# Fitting a nanobody to the surface of a peroxiredoxin

A protein surface rich in loops poses an awkward chemical problem. Its exposed backbone groups and charged side chains are already well served by water, so a binder must replace the hydrogen bonds it displaces while fitting the nonpolar patches between them. Here that surface belongs to a thioredoxin-dependent peroxiredoxin from Actinomycetota, and the binder is a nanobody.

Target sequence: MSIRLEPGDTAPDFTLTDDTGAPVSLADFHGRKVILYAYPKAMTPGCTTQACDFTESLDRLQGEGYDVVGVSPDSPASLAKFRERDHLTIRLLSDPDKAMLTAYGAFGEKKNYGKVVQGVIRSTFVVDEAGKIANAWYNVKATGHVAKLRRDLGLD

Starting nanobody: QVQLVESGGGLVQAGASLRLSCAASGSTFNSVNSLVGWYRQAPGKQRELVAAILNKNGATNYADSVKGRFTISRDRAKNMVYLQMNSLKPEDTAVYYCNFYLFTAFSSSESWGQGTQVTVSS

A model of the two together, with the target as the first chain:
Amino acid sequence: MSIRLEPGDTAPDFTLTDDTGAPVSLADFHGRKVILYAYPKAMTPGCTTQACDFTESLDRLQGEGYDVVGVSPDSPASLAKFRERDHLTIRLLSDPDKAMLTAYGAFGEKKNYGKVVQGVIRSTFVVDEAGKIANAWYNVKATGHVAKLRRDLGLD
Amino acid sequence: QVQLVESGGGLVQAGASLRLSCAASGSTFNSVNSLVGWYRQAPGKQRELVAAILNKNGATNYADSVKGRFTISRDRAKNMVYLQMNSLKPEDTAVYYCNFYLFTAFSSSESWGQGTQVTVSS
């Protein structure tokens, strides 16, 4: 039985380092809604598309009361390169030990070219103002995900 | 507040088995909002997750390199978490650490044990 979060669960808190080296925790967003998304690796095509789509929607999402935070195992330095290369404005957090990703069920078994491997499962979570999971989507598709997310949240 | 002590490491031959134990103390060890993990670090390598178990429902996660050979389990009555390591390989040589991750709404704490050495000779 794989680790998975469900609506109503307490969102696991974390303190992770962002791409500037600063500590960021879920508690920093208390009183706001947060879109947390997990992706496998910075600067790859799918992960870049997803990050850019979130960046394009960021002002509107923030206007609806959502912050956007991306999490991957990449180092802070790699995330800084990702931000600069692709002009990202969302928060980028480093989870090199995968402790946060594991707690969220965003690290585990996945299929890669027909083989079962362990890796980051592309996932999106909405955490409400009280720190509870409002939504959890696992195995999301990178292309078109942000547009689908906006529709599912009733924001379009 | 949670204190962790690992034991059960040692020197063994390839193909052998070991069982690591993590003894925990503290009132929050059995919190449903907690995760226990086994990590390992070989010399000159980054620390890596080996196995984790979520207290809420017993859901588990394993690294690819150990899946099918290692089993994480817990004994709530004894405040113990175990890592059963079968079919050991020289590549499993590392210091193994028990990790306890407690989380509540907008709060978390993390505890690490001191580590136990596992050495697997060919």
């Amino acid at each position: 039985m794989s680790i998975r979060l469900e609506p109503g669960d307490t969102a696991p808190d974390f303190t992770l380092t962002d791409d500037t080296g600063a500590p960021v925790s879920l508690a920093d967003f208390h009183g706001r809604k947060v879109i947390l998304y997990a992706y496998p690796k910075a600067m790859t095509p799918g992960c870049t598309t997803q990050a850019c789509d979130f960046t394009e929607s960021l002002d509107r999402l923030q206007g609806e009361g959502y912050d956007v935070v991306g999490v991957s195992p990449d180092s802070p330095a790699s995330l800084a390169k990702f931000r600069e290369r692709d002009h990202l404005t969302i928060r980028l957090l480093s989870d090199p030990d995968k402790a946060m990703l594991t707690a969220y069920g965003a690290f585990g078994e996945k299929k890669n070219y027909g083989k079962v491997v362990q890796g980051v499962i592309r996932s999106t979570f909405v955490v409400d103002e009280a720190g509870k999971i409002a939504n959890a989507w696992y195995n999301v598709k990178a292309t078109g995900h942000v547009a689908k997310l906006r529709r599912d949240l009733g924001l379009d | 507040q949670v204190q962790l002590v690992e034991s059960g490491g040692g020197l063994v031959q390839a193909g052998a088995s070991l069982r690591l134990s993590c003894a925990a103390s503290g009132s929050t060890f059995n919190s449903v909002n907690s995760l226990v993990g086994w990590y390992r670090q070989a010399p000159g390598k980054q620390r890596e997750l080996v196995a984790a178990i979520l207290n809420k429902n017993g859901a588990t996660n394993y690294a690819d390199s150990v899946k099918g050979r290692f089993t994480i389990s817990r004994d709530r009555a004894k405040n113990m978490v175990y890592l059963q390591m079968n079919s050991l390989k020289p590549e499993d040589t590392a210091v193994y650490y028990c990790n306890f991750y407690l989380f509540t709404a907008f709060s978390s704490s993390e505890s690490w044990g001191q580590g136990t050495q596992v050495t697997v000779s060919s």

All structures and effects on binding here are a computational model's presumably plausible estimates, and none is a measurement. Residues are numbered sequentially along each chain, without an antibody numbering scheme.

At the start, the nanobody's second binding loop, CDR2, lies against the target's N-terminus, while CDR3 runs past target Pro12 and Asp13. Each candidate carries substitutions in the nanobody and is compared with the reference, the best design so far, from which it is made.

## CDR3 along the target's Pro12 and Asp13

The first candidate, T104K, is a better predicted binder and becomes the reference. Binder Thr104 only grazes target Thr10, Ala11 and Asp13, and lysine does the same. Elsewhere, binder Leu35 takes over from Leu49 against target Thr102, and binder Tyr39 and Gln46 meet target Ala99 and Pro96, respectively. A positive charge near an aspartate could help, but no salt bridge appears, and the local contacts do not explain the gain.

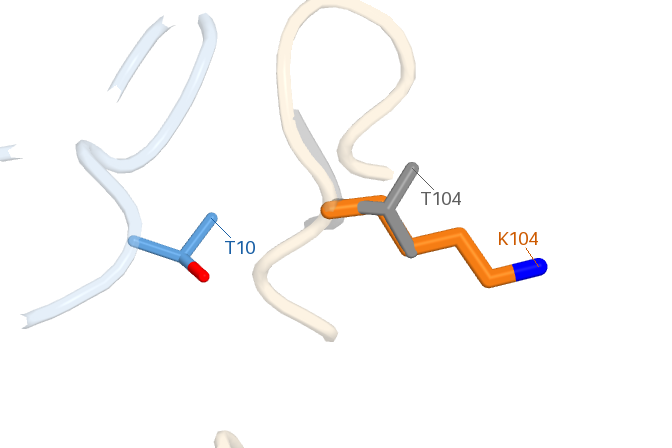
T104K beside target Thr10, with the old side chain in gray, the new one in orange and the target's residues in blue. Only one of the repeated predictions is pictured each time, with dashes for its possible hydrogen bonds; the description keeps to bonds found in a majority of the models.

L54K+K104T+S109E+E110R is predicted to bind far more weakly, and the reference stays. The model cannot place this candidate reliably, so only the old contacts offer clues. Binder Leu54 rests on target Ile3, a nonpolar partner that probably suits lysine poorly. The candidate also undoes the previous gain and alters charge at two positions with little contact, so the blame cannot be assigned.

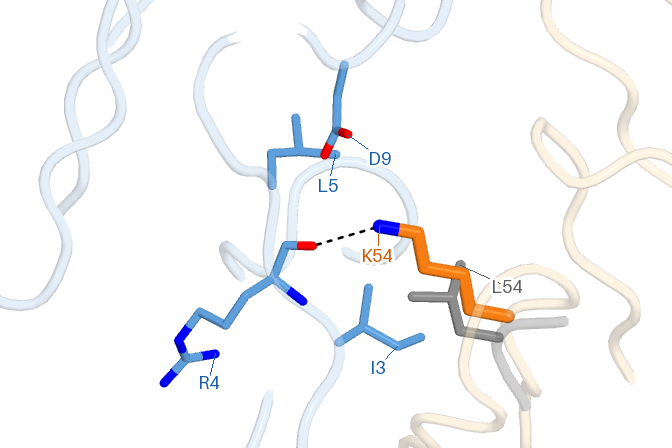
L54K with target Ile3, Arg4, Leu5 and Asp9.

F103S+S108T is far inferior by the score and is dropped. In the reference, binder Phe103 lies against target Pro12 and Ala103, while binder Ser108 hydrogen-bonds to the backbone of target Asp13. No dependable complex emerges after the change. Serine is probably too small and polar to cover the patch under the ring, although threonine's extra methyl group might also disturb the hydrogen bond.

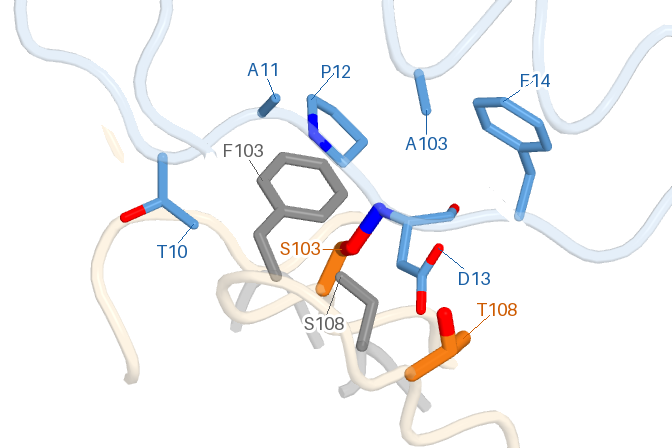
F103S+S108T with target Thr10 through Phe14 and Ala103.

L54F+F103Y+S107G+S109P is predicted to strengthen binding, and all four substitutions are carried forward. Binder Tyr103 keeps the ring's contacts, reaches target Leu5 and hydrogen-bonds to the backbone of target Ala103. This illustrates how tyrosine can cover a nonpolar patch and satisfy a polar group at its edge.

Binder Phe54 stays on target Ile3, the backbone of binder Gly107 bonds to target Asp13, and binder Pro109 meets target Phe14, where serine had no lasting partner. Glycine's flexibility and proline's rigidity may help reshape the loop. Meanwhile, binder Tyr101 moves its hydrogen bond from the backbone of target Asp13 to that of Met100, and binder Thr60 loses its backbone bond to target Met1. No single substitution can claim the net gain.

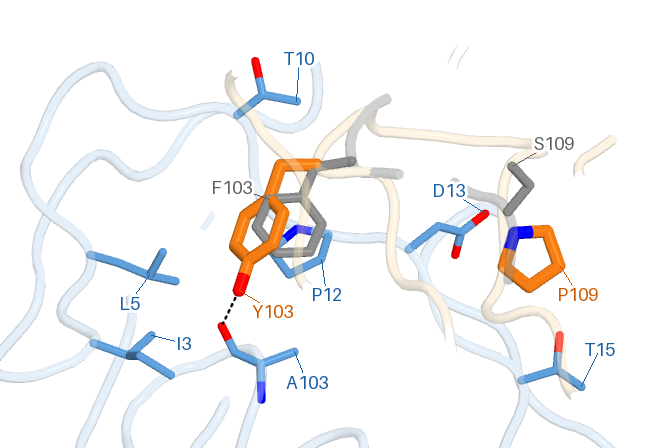
F103Y+S109P among target residues including Leu5, Pro12, Asp13 and Ala103.

## Polar contacts in CDR2 and CDR3

With N61L+Y103V, the nanobody is a much poorer predicted binder, so neither change is kept. Binder Asn61 hydrogen-bonds to target Gln118 and the backbone of target Phe107, which a leucine side chain cannot do. Valine lacks both the reach and the hydroxyl of binder Tyr103. Either loss could explain why the model finds no convincing arrangement.

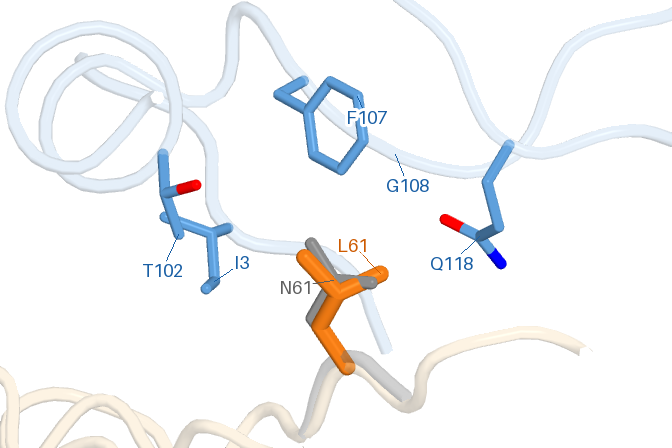
N61L with target Ile3, Thr102, Phe107, Gly108 and Gln118.

K104T alone is predicted to weaken binding, and lysine stays. Binder Thr104 gains a backbone-to-backbone hydrogen bond with target Asp13, which lysine only brushes. Binder Pro109 also meets that aspartate, and binder Tyr101 returns its hydrogen bond there from target Met100. The result agrees with the first candidate, but these contacts do not account for it: an added hydrogen bond need not mean a better design.

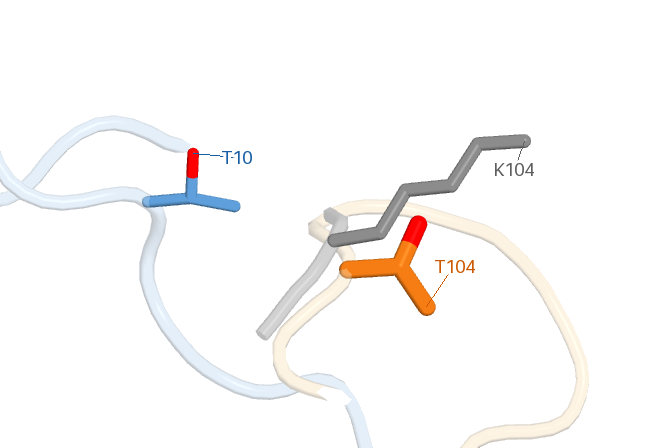
K104T beside target Thr10.

K104I leaves predicted binding essentially unchanged, and the reference keeps lysine. Isoleucine makes the same backbone bond as threonine, with the same shifts around target Asp13, while binder Phe106 loses touch with target Leu26. Since an uncharged residue matches lysine, positive charge seems unnecessary here. Lysine and isoleucine both carry more hydrocarbon than threonine, which may matter, though the contacts do not show how.

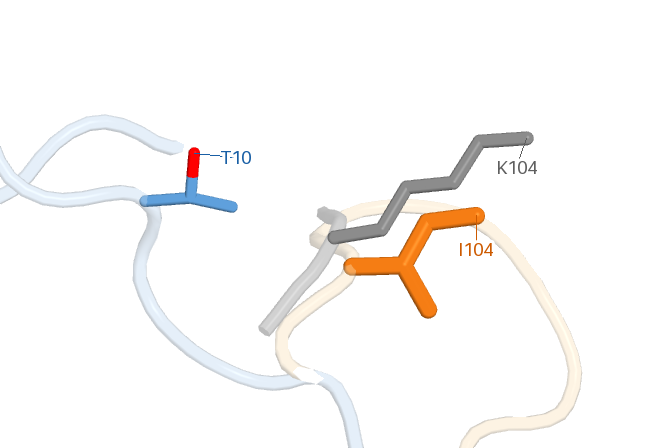
K104I beside target Thr10.

N57T+E110Q is superior by the score and becomes the new reference. Binder Asn57 skims target Met1 and Ser2, whereas threonine has no persistent contact. Binder Gln110 lightly touches target Ala99, where glutamate had no stable partner. Binder Tyr101 again trades its bond to target Met100 for one to Asp13, binder Pro109 settles against that aspartate, and binder Gln46 loses a hydrogen bond to target Asp97. Removing a negative charge may suit a site bearing several acidic residues, but neither substitution is tested alone.

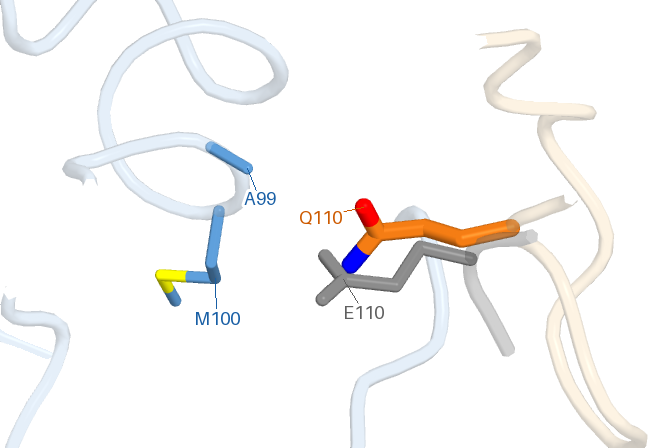
E110Q with target Ala99 and Met100.

## The target's N-terminus and the patch around its His30

F54I+T57D gives a poorer predicted binder and is set aside. Binder Ile54 still lies on target Ile3, binder Asp57 just reaches target Met1, and binder Gln46 regains its bond to target Asp97. No lost contact explains the decline. Isoleucine may cover its partner less fully than a ring does, or the added negative charge may be unwelcome.

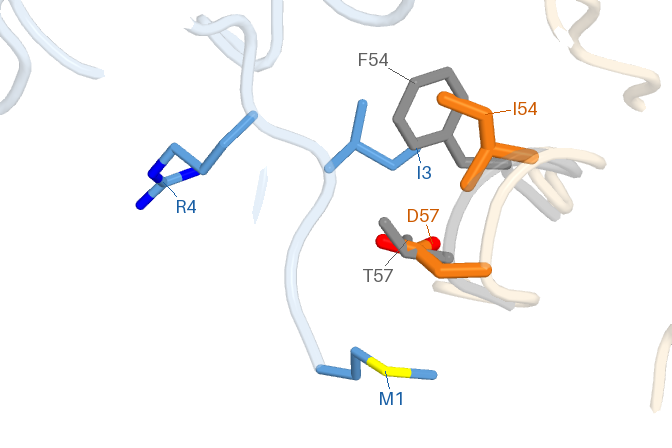
F54I+T57D with target Met1, Ile3 and Arg4.

T60D+F106L is predicted to weaken binding greatly, leaving the reference in place. Binder Phe106 spans target Ala27, His30, Ala130 and Gly131, but leucine holds none of them steadily. Binder Asp60 loses threonine's faint contact with target Met1. Contacts also shift elsewhere, with binder Trp112 meeting target Ala99 and binder Tyr101 leaving target Met100. A broad, flat ring plausibly suits a patch of mostly small residues better than leucine does, although the new charge may share the blame.

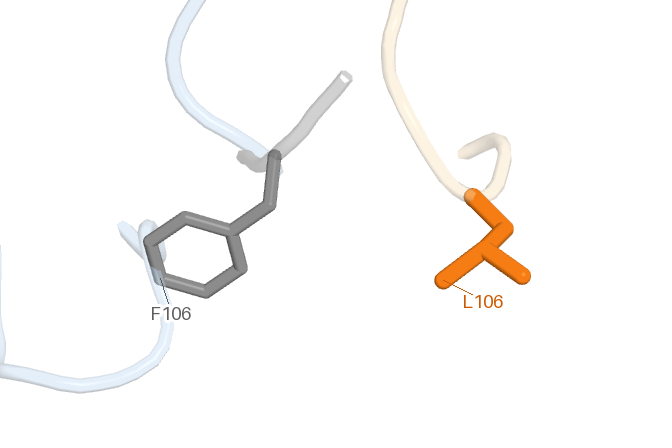
F106L, with the old binder laid onto the new pose.

## The helix around the target's Ala103

L35I+A59Q+Y101R+A105G is far inferior by the score and is not retained. All four original residues touch the target. Binder Tyr101 bridges target Pro12 and the helix residues Ala99, Met100 and Ala103, and binder Leu35 leans on the same helix. Binder Ala59 and Ala105 meet the target's N-terminus and Gly131, respectively. Arginine would put a charge on a largely nonpolar patch, but with several changes and no reliable complex, that is only one possible cause.

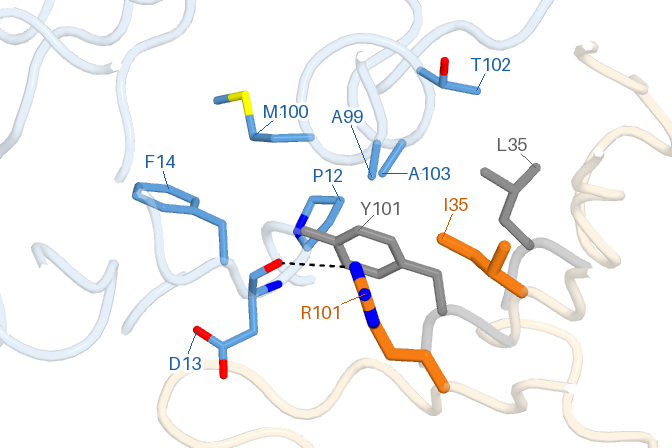
Y101R+L35I with target Pro12 through Phe14, Ala99, Met100, Thr102 and Ala103.

The candidate L35F+G58T is predicted to bind much more weakly and is discarded. Binder Leu35 fits against target Thr102 and Ala103, where a ring may be too bulky. Binder Gly58 has no regular partner, but glycine allows backbone turns that threonine resists. The candidate's placement is uncertain, so both explanations remain open.

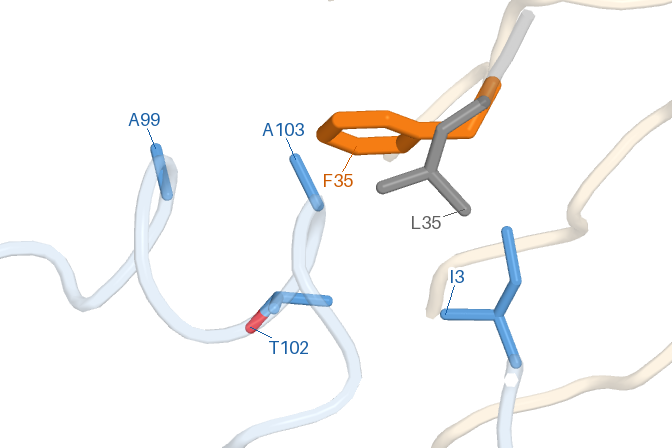
L35F with target Ile3, Ala99, Thr102 and Ala103.

## The CDR2 turn and the CDR3 rings

K56I+G58N+A59E+P109F makes a far poorer predicted binder, and the reference holds. Isoleucine cannot preserve the salt bridge from binder Lys56 to target Asp9. Glutamate adds bulk and charge where binder Ala59 nestles against target Met1, Ser2 and Ile3. Replacing binder Gly58 and Pro109 may also reshape both loops. There is no trustworthy structure to separate these effects.

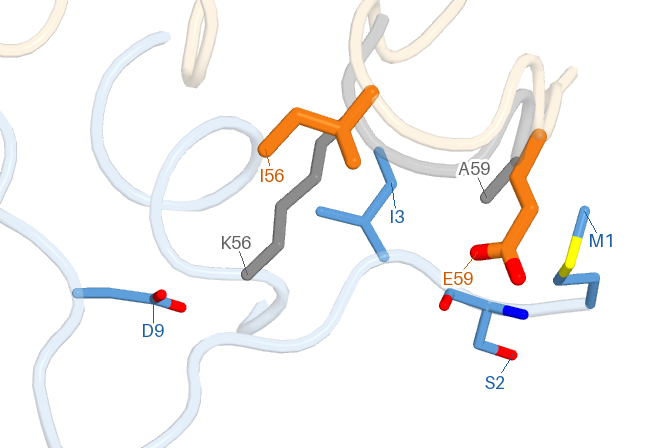
A59E+K56I laid onto the earlier design's pose, with target Met1, Ser2, Ile3 and Asp9.

For A59F+F106Q, predicted binding is much weaker, and neither substitution is adopted. Phenylalanine may crowd the target's N-terminus where binder Ala59 sits, while glutamine removes the ring that covers the patch at target His30. The model does not settle on a complex, and either change could be responsible.

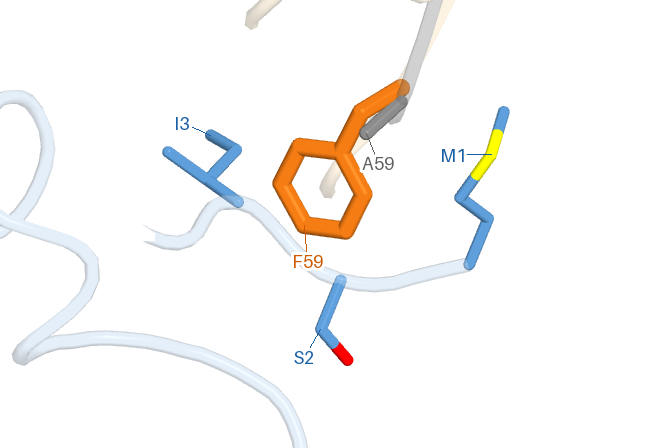
A59F laid onto the earlier design's pose, with target Met1, Ser2 and Ile3.

A52K+Y103W+A105S+F106A is greatly inferior by the score, so the reference is unchanged. Lysine puts a long, charged chain where binder Ala52 grazes target Thr102, and serine adds polarity beside target Gly131. Tryptophan is larger than binder Tyr103 and lacks its hydroxyl, while alanine strips away the ring of binder Phe106. With no credible placement and so many changes, the result does not rule out tryptophan by itself.

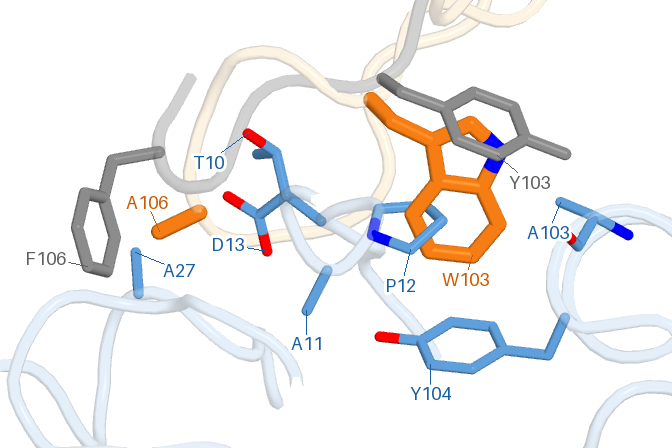
Y103W+F106A laid onto the earlier design's pose, with target residues including Pro12, Asp13, Ala27 and Ala103.

## The whole interface

The best design overall is the reference established by N57T+E110Q. It carries L54F+N57T+F103Y+T104K+S107G+S109P+E110Q relative to the start, is predicted to bind far more tightly, and has a confidently modelled interface.

Final nanobody: QVQLVESGGGLVQAGASLRLSCAASGSTFNSVNSLVGWYRQAPGKQRELVAAIFNKTGATNYADSVKGRFTISRDRAKNMVYLQMNSLKPEDTAVYYCNFYLYKAFGSPQSWGQGTQVTVSS

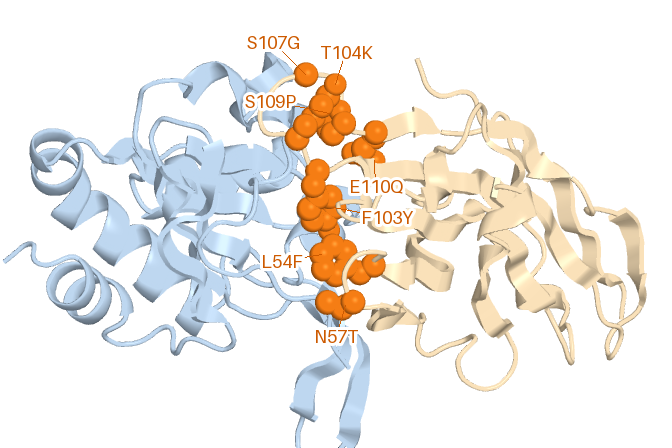
The final complex, with the target in pale blue, the binder in pale orange and the side chains that differ from the start as orange spheres.

The predictions favor a binder that lays aromatic CDR3 residues over the target's small nonpolar patches: Tyr101 and Tyr103 between target Pro12 and the helix, each also bonding to target backbone, and Phe106 beside target His30. Binder Gly107 and Pro109 accompany these rings, though their separate worth is untested. At binder position 104, the only one varied alone, lysine or isoleucine is preferred to threonine.

Elsewhere, the favored binder has Leu35 on the helix, Phe54 on target Ile3 and a small Ala59 against the N-terminus. Its polar anchors include Asn61, Tyr62 and Asp64 around target Gln118, and salt bridges from binder Arg47, Lys56 and Lys67 to target Asp97, Asp9 and Glu109, respectively. Of these anchors, only Lys56 and Asn61 are ever varied.

As far as grouped substitutions can show, the predictions argue against removing the CDR3 rings, enlarging binder Leu35, Gly58 or Ala59, adding acidic residues to CDR2, or exchanging polar anchors for hydrocarbon side chains.